Scientist: The starting design is a 92-residue minibinder against lipoprotein spr from Vibrionaceae.

The target sequence, possibly one domain of the protein, is: MYQFYNEWEGTPYRLGGTKKSGIDCSAFVQKAFVEAYKMSLPRTTRQQSKQGVEMSWSDAQQGDLVFFKTKRSTYHVGIYLGNKQFMHASTSKGVIISRIDNPYWASKFWQVRRVTM

The binder starts as: GGESRAELIAFMRMVSEFLEENEDEFKREFKRFLRENGVSPRDIRRLDDIFDLGEFFAEKLEEFRRNDPRAYRKLKRLVRRLYRRWRRRKRR

Modelled complex:
Amino acid sequence: MYQFYNEWEGTPYRLGGTKKSGIDCSAFVQKAFVEAYKMSLPRTTRQQSKQGVEMSWSDAQQGDLVFFKTKRSTYHVGIYLGNKQFMHASTSKGVIISRIDNPYWASKFWQVRRVTM
Amino acid sequence: GGESRAELIAFMRMVSEFLEENEDEFKREFKRFLRENGVSPRDIRRLDDIFDLGEFFAEKLEEFRRNDPRAYRKLKRLVRRLYRRWRRRKRR
Repeated sequence: MYQFYNEWEGTPYRLGGTKKSGIDCSAFVQKAFVEAYKMSLPRTTRQQSKQGVEMSWSDAQQGDLVFFKTKRSTYHVGIYLGNKQFMHASTSKGVIISRIDNPYWASKFWQVRRVTM
Repeated sequence: GGESRAELIAFMRMVSEFLEENEDEFKREFKRFLRENGVSPRDIRRLDDIFDLGEFFAEKLEEFRRNDPRAYRKLKRLVRRLYRRWRRRKRR
């Protein structure tokens, strides 16, 4: 995961984007899972939010998907890295690592999903 | 800081609630605040292209918390004032 992150770090956000010129949150997760796990995930955040098994926050592990409800009918997704960190395509900063206990992200937290075996 | 994490989370929920129905007003007030507190015109114009204003607001609020505690407190007061005024309008 960190090698994949280093490749994409700083890539700007673009709704609907799938490239180094711009990528959205679910496309970033999708590419990370192909690279790290050889696993295909659905394209949209909403579809990804229904995958796998819902986990409690206390059971969250590296590789789990973390979901947020950021604004009107908008979901956001990232990949948990452990130590309260997740990597994601931030709408304001592009691909970065953020903390789930940051007050903003904590205020938007929705669920954790485990899609790996 | 002197604020609990729970208090900051509650504040961010207030911001989110206000933004859901008042995005244009919030953007106008936030732009004015940023201008008055030394943020460059270029950075202020970026708000027009930001997909999630709430996320951008949170990042700027944290920057103020670290670098300009007075602006940080003023920004929180501004949002609380906007929120109270909105709640009065919304009643009935």

How does it sit?

Colleague: Every structure and outcome here is computed, and none rests on a binding measurement. The binder's first helix lays Leu8, Ile9 and Met12 against target Pro103, while its Arg5, Ser16 and Glu20 reach target Asp101, Lys108 and Arg72, respectively. From a binder loop, Phe51 rests on target Tyr13 and Leu15, and Asp52 hydrogen-bonds to target Tyr104. In the binder's third helix, Glu55 nestles among target Ser90, Thr91, Tyr104 and Trp105.

Scientist: Call the best design so far the template, with every substitution made on that binder. What does p.Arg46Glu + p.Gly54Leu do?

Colleague: It comes out far behind in the prediction, with no reliable placement on the target. In the template, second-helix Arg46 only grazes target Ser92, and third-helix Gly54 grazes target Tyr104. Leucine may need room that glycine does not, but the charge reversal could also contribute.

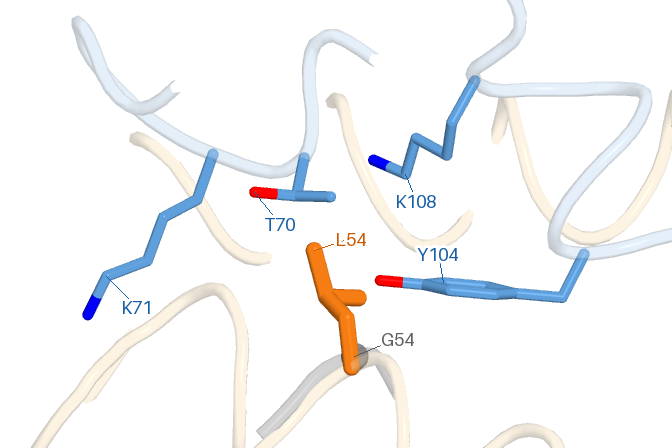
The p.Gly54Leu substitution is overlaid on the earlier pose, with the old residue gray, the new side chain orange and target Thr70, Lys71, Tyr104 and Lys108 blue. Only one of the repeated predictions is pictured each time, with dashes for its possible hydrogen bonds; the description keeps to bonds found in a majority of the models.

Scientist: How about p.Arg13Ser + p.Phe56Glu?

Colleague: That design falls behind. First-helix position 13 stays at the fringe, near target Ser107. In the third helix, Glu56 gives up most of phenylalanine's contact with target Ser92, and binder Glu59 loses its hydrogen bond there, although binder Glu55 now rests against that serine. Another carboxylate may unsettle this already acidic stretch.

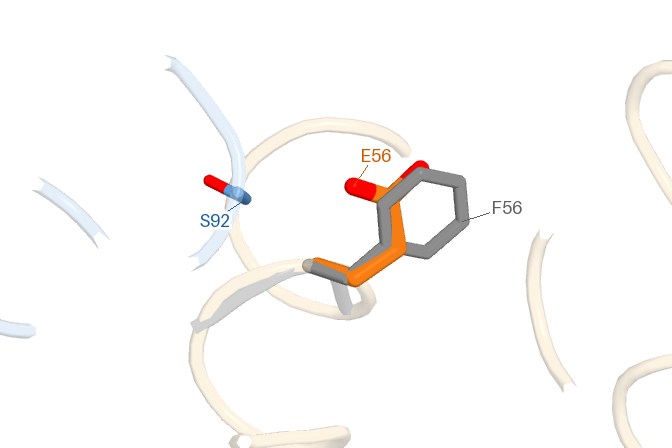
Here p.Phe56Glu appears beside target Ser92.

Scientist: And p.Leu8Gln + p.Asp52Asn?

Colleague: The pair comes out ahead in the prediction and becomes the template. Both amides keep the old contacts: Gln8 with target Pro103, Asn52 with target Thr91 and Tyr104. Binder Arg5 gains a salt bridge to target Asp101, while binder Glu55 loses its backbone hydrogen bond to target Tyr104. This design alone cannot tell us which substitution helps.

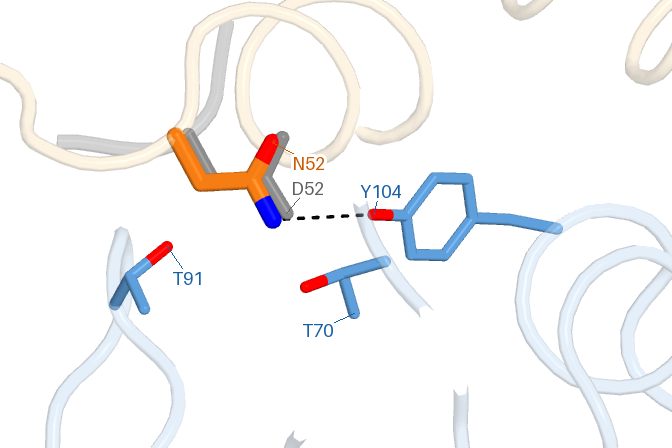
Target Thr70, Thr91 and Tyr104 are drawn with p.Asp52Asn.

Scientist: What happens with p.Ser16Arg + p.Glu20Asp, both in the first helix?

Colleague: It lands far behind, and its docking is uncertain. The template's Ser16 hydrogen-bonds to target Lys108, and its Glu20 holds target Arg72 through a salt bridge and a hydrogen bond to the backbone. Arginine beside lysine could bring repulsion and crowding, while aspartate shortens the acid's reach.

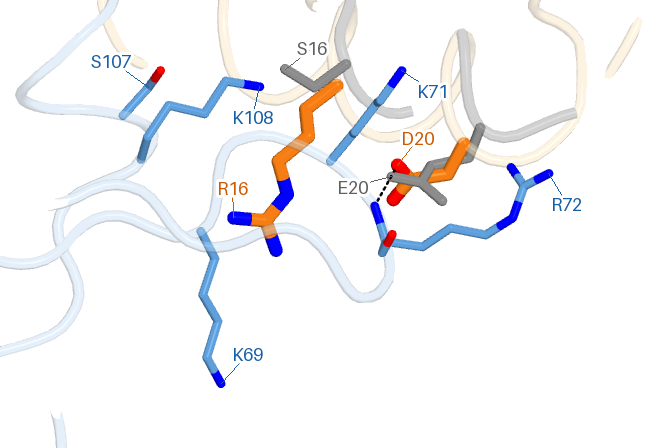
This view shows p.Ser16Arg + p.Glu20Asp with target Lys69, Lys71, Arg72, Ser107 and Lys108.

Scientist: In the loop, what does p.Asn52Leu give?

Colleague: The prediction puts it behind. Leucine keeps contact with target Thr91 and adds target Thr70 and Lys71, but its side chain cannot hydrogen-bond to target Tyr104. In these polar surroundings, that bond seems worth more than extra packing.

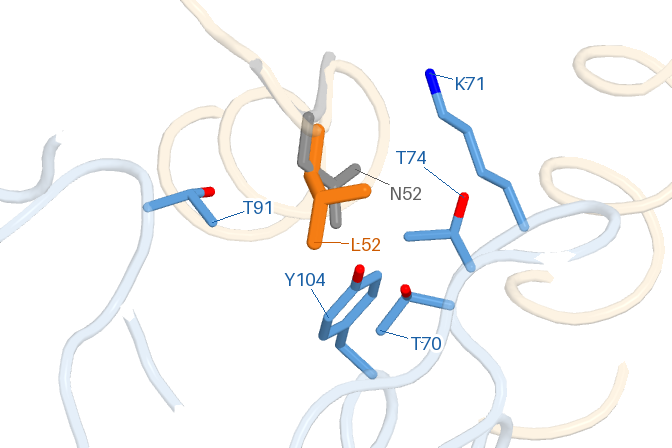
The p.Asn52Leu substitution is shown among target Thr70, Lys71, Thr74, Thr91 and Tyr104.

Scientist: What about p.Gln8Leu, restoring the starting residue?

Colleague: It comes out far behind, so glutamine matters here, at least alongside binder Asn52. Both side chains lie against target Pro103, and the contacts do not explain the gap. A polar residue might suit a partly exposed position better.

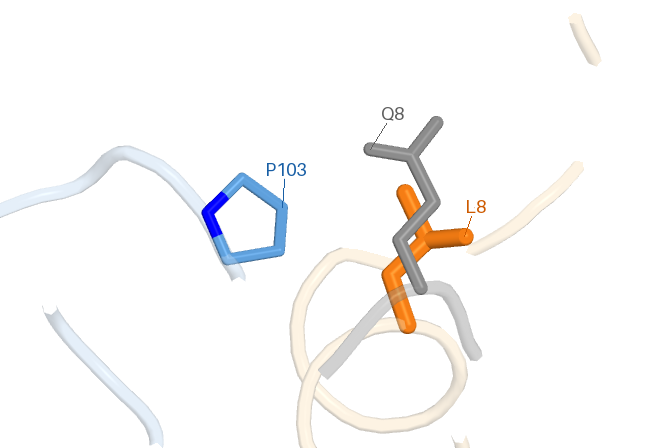
Target Pro103 appears next to p.Gln8Leu.

Scientist: How does p.Glu23Ala + p.Phe51Ala fare?

Colleague: It trails the template. First-helix position 23 has no lasting target contact either way. In the loop, Ala51 still touches target Thr91 and makes a backbone hydrogen bond to target Lys71, but the ring's packing against target Tyr13 and Leu15 is gone. Uncovering that hydrophobic patch is a plausible cost, though binder Arg5 also loses packing against target Asp101.

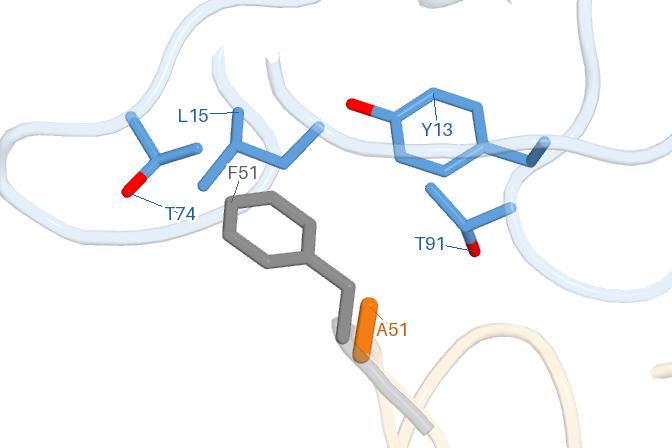
Here p.Phe51Ala is drawn with target Tyr13, Leu15, Thr74 and Thr91.

Scientist: And p.Glu20Arg + p.Glu59Thr?

Colleague: That one drops far behind, without a dependable pose. Arg20 puts a positive charge where the binder's glutamate pairs with target Arg72. In the third helix, threonine may be too short to replace Glu59, which hydrogen-bonds to target Ser92 and leans on target Lys93. Either change could be responsible.

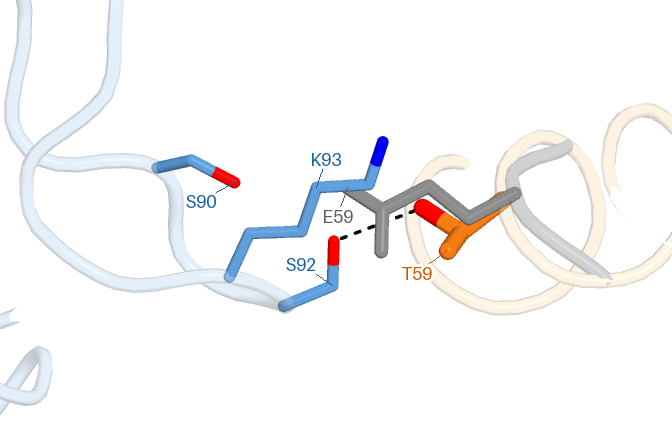
The close-up shows p.Glu59Thr near target Ser90, Ser92 and Lys93.

Scientist: What comes of p.Ile50Tyr + p.Gly54Trp?

Colleague: The prediction leaves it far behind and settles on no convincing complex. The template's loop residue Ile50 rests on target Ser92, and its Gly54 lies close to target Tyr104. Both designs that enlarge position 54 lose their placement, which suggests limited room, although neither isolates that substitution.

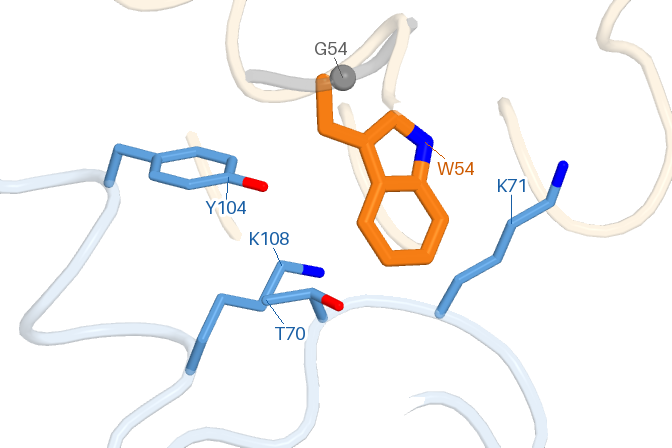
Target Thr70, Lys71, Tyr104 and Lys108 accompany p.Gly54Trp.

Scientist: What does p.Ser16Gly do?

Colleague: It comes out ahead and joins Gln8 and Asn52 in the template. Serine's hydrogen bond to target Lys108 disappears, leaving only a glancing contact. Glycine also usually destabilizes a helix, so neither the contacts nor helix preference explains the gain. Perhaps removing the side chain gives that lysine more room.

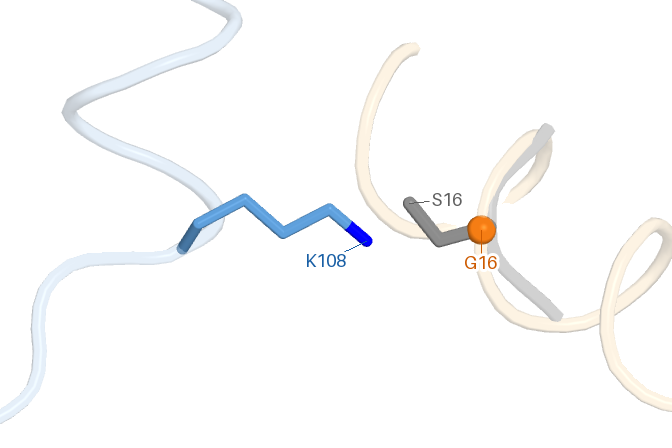
Here p.Ser16Gly is shown beside target Lys108.

Scientist: On the same helix, how about p.Ile9Ala?

Colleague: The design ends up far behind, with no trustworthy pose. The binder's Ile9 fits against target Pro103, Ala106 and Ser107. Alanine's methyl group probably cannot fill that space, which points to the branched hydrophobic side chain as an anchor.

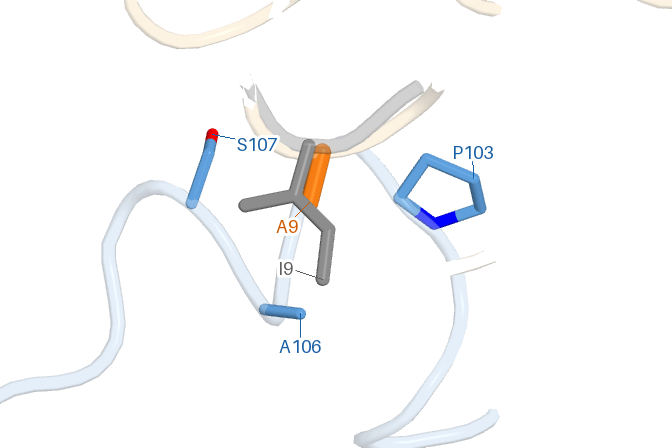
The p.Ile9Ala substitution appears with target Pro103, Ala106 and Ser107.

Scientist: And p.Arg5Leu + p.Arg46Glu?

Colleague: It comes out behind in the prediction. Leu5 still touches target Pro103 but loses arginine's salt bridge and hydrogen bond to target Asp101. Glu46 loses the hydrogen bond that Arg46 makes, in this template, to the backbone of target Ser92. Either loss may count. Since a pose survives with Glu46, binder Leu54 looks the likelier source of the earlier disruption, though the templates differ.

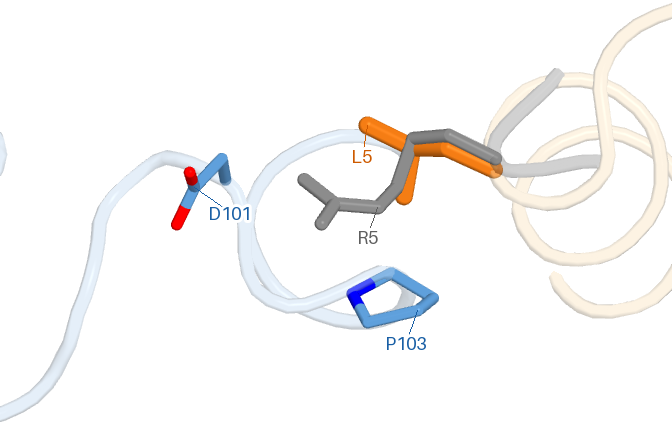
Target Asp101 and Pro103 are shown with p.Arg5Leu.

Scientist: What about p.Glu20Asp alone?

Colleague: It comes out about level, so the template keeps glutamate. Asp20 still touches target Arg72 and bonds to its backbone, but gives up the salt bridge and the contact with target Lys71. Binder Glu21 now pairs with that arginine, possibly compensating. This casts suspicion on binder Arg16 in the earlier pair.

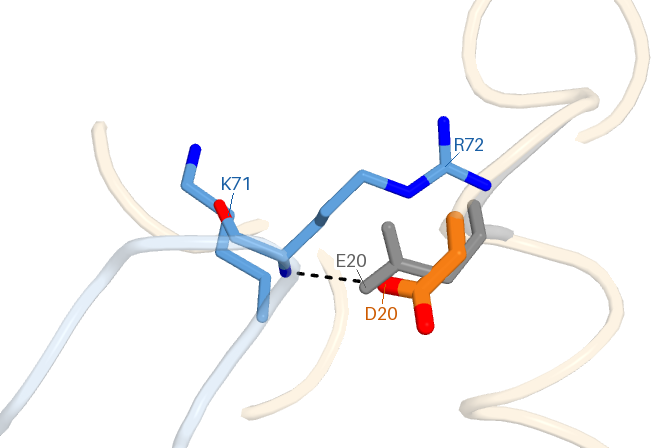
This view shows p.Glu20Asp beside target Lys71 and Arg72.

Scientist: How does p.Asn52Asp + p.Ala58Gly compare?

Colleague: It falls far behind. Asp52 stays on target Thr91 without the hydrogen bond to target Tyr104, and third-helix Gly58 hardly reaches that ring, which alanine rests against. Binder Arg5 also loses its salt bridge to target Asp101, and binder Glu20 its bond to the backbone of target Arg72. Loosening both holds on the tyrosine may shift the whole interface.

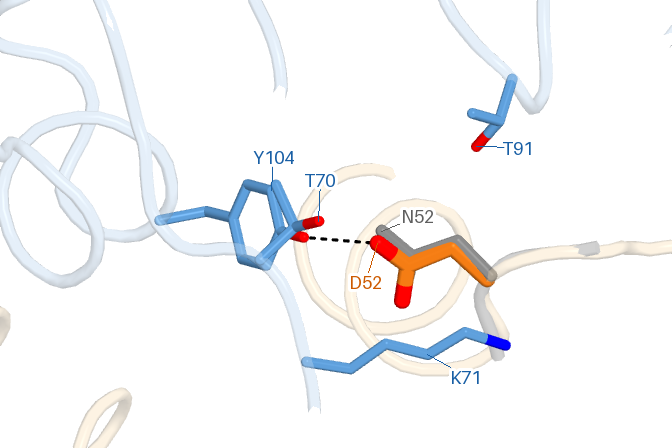
Here p.Asn52Asp appears among target Thr70, Lys71, Thr91 and Tyr104.

Scientist: What happens with p.Ile9Pro + p.Met12Trp?

Colleague: Far behind is where the prediction places it, with the binding arrangement unresolved. The template's Ile9 and Met12 together cover target Pro103, Tyr104, Ala106 and Ser107. Proline lacks the backbone hydrogen-bond donor a helix needs, and rigid tryptophan may not fit where flexible methionine does. Their effects cannot be separated here.

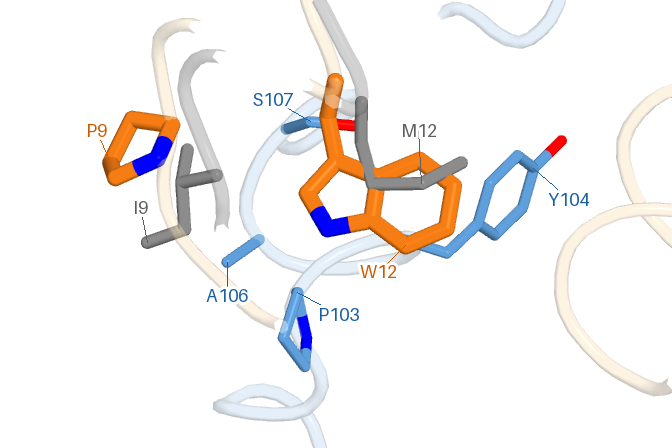
The p.Ile9Pro + p.Met12Trp variant is overlaid on the earlier pose, with target Pro103, Tyr104, Ala106 and Ser107.

Scientist: And p.Arg13Tyr + p.Arg46Lys?

Colleague: That pair comes out behind. Tyr13 lies against target Ser107, as the template's arginine does. Lys46 keeps the positive charge but loses the bond to the backbone of target Ser92, and binder Arg5 loses its bond to the backbone of target Asp101. Arginine's reach and shape may matter at 46, though the tyrosine could share the blame.

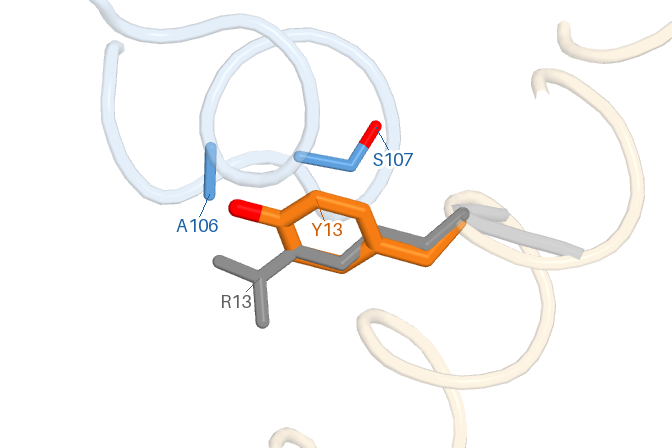
Target Ala106 and Ser107 are drawn beside p.Arg13Tyr.

Scientist: Back in the loop, what does p.Ile50Gln give?

Colleague: The prediction is essentially unchanged, and isoleucine stays. Glutamine only skims target Thr91 and Ser92, whereas isoleucine rests against the serine. That packing appears to contribute little.

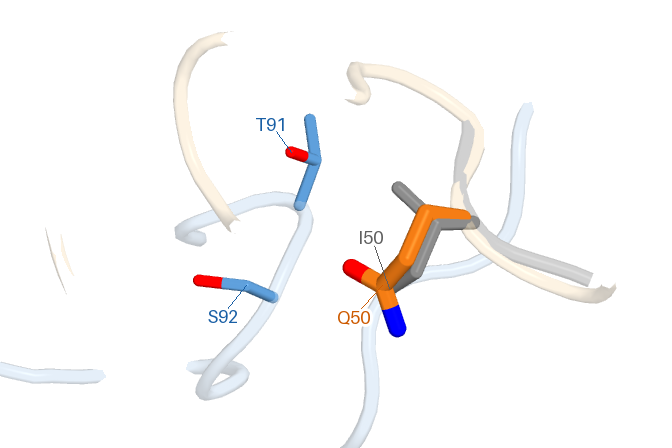
The p.Ile50Gln substitution is shown near target Thr91 and Ser92.

Scientist: How about p.Glu21Met + p.Phe56Trp?

Colleague: It comes out far behind. Met21 brushes target Arg72, where glutamate has no stable contact, and Trp56 sits more fully against target Ser92 than phenylalanine does in this template. However, binder Arg46 loses its bond to that serine's backbone. The larger ring may displace it, or removing an acid near target Arg72 may be costly.

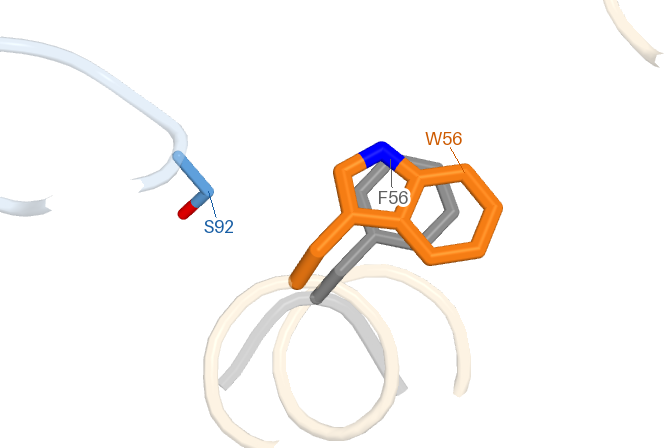
Here p.Phe56Trp is drawn with target Ser92.

Scientist: What does p.Ala58Phe do?

Colleague: The prediction puts it behind. Alanine touches target Tyr104, while phenylalanine also spreads onto target Asn102 and Pro103, and binder Glu23 gains a salt bridge to target Lys71. Those added contacts do not explain the setback, though the ring might strain a snug fit.

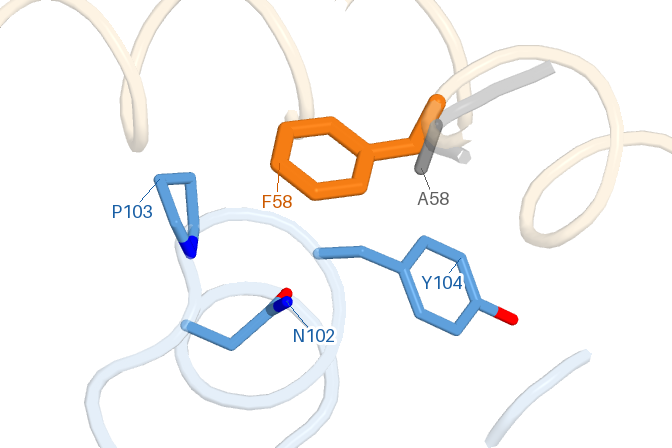
Target Asn102, Pro103 and Tyr104 appear with p.Ala58Phe.

Scientist: Which design is best overall?

Colleague: It is p.Leu8Gln + p.Ser16Gly + p.Asp52Asn, which comes out far ahead of the start and has a confidently predicted interface.

Its sequence is: GGESRAEQIAFMRMVGEFLEENEDEFKREFKRFLRENGVSPRDIRRLDDIFNLGEFFAEKLEEFRRNDPRAYRKLKRLVRRLYRRWRRRKRR

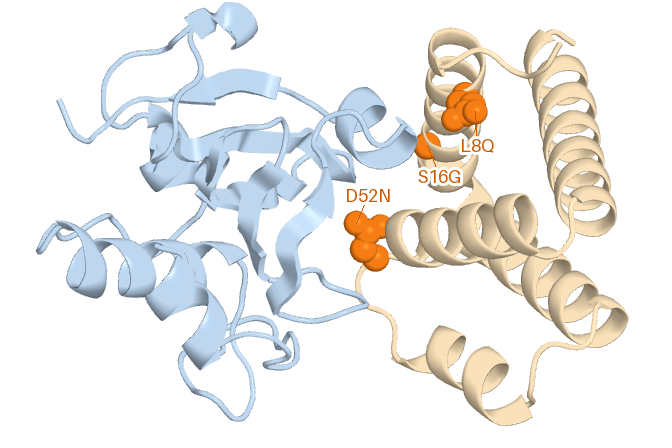
The whole final complex shows the target in pale blue and the binder in pale orange, with orange spheres marking p.Leu8Gln + p.Ser16Gly + p.Asp52Asn.

Scientist: So what does this target want from a binder?

Colleague: The predictions favor hydrophobic Ile9 and Met12 on the binder against the target helix around Pro103, with polar Gln8 alongside and glycine at binder position 16. Around target Tyr104, they favor a hydrogen-bonding Asn52 and a compact Ala58 on the binder, probably with Gly54 leaving room. The binder's aromatic Phe51 covers target Tyr13 and Leu15.

Polar contacts frame these: binder Arg5 to target Asp101, an acid at binder position 20 to target Arg72, and binder Arg46 and Glu59 to target Ser92. Binder Glu55 hydrogen-bonds to target Ser90 and Thr91, although no substitution tests it.

The predictions argue against alanine at binder position 9, leucine at 8 or 52, and phenylalanine at 58. Less certainly, because the evidence comes from paired substitutions, they discourage bulk at 54, arginine at 16 or 20, proline in the first helix and removal of the ring at 51. Fit and matching chemistry appear to count for more than added contact.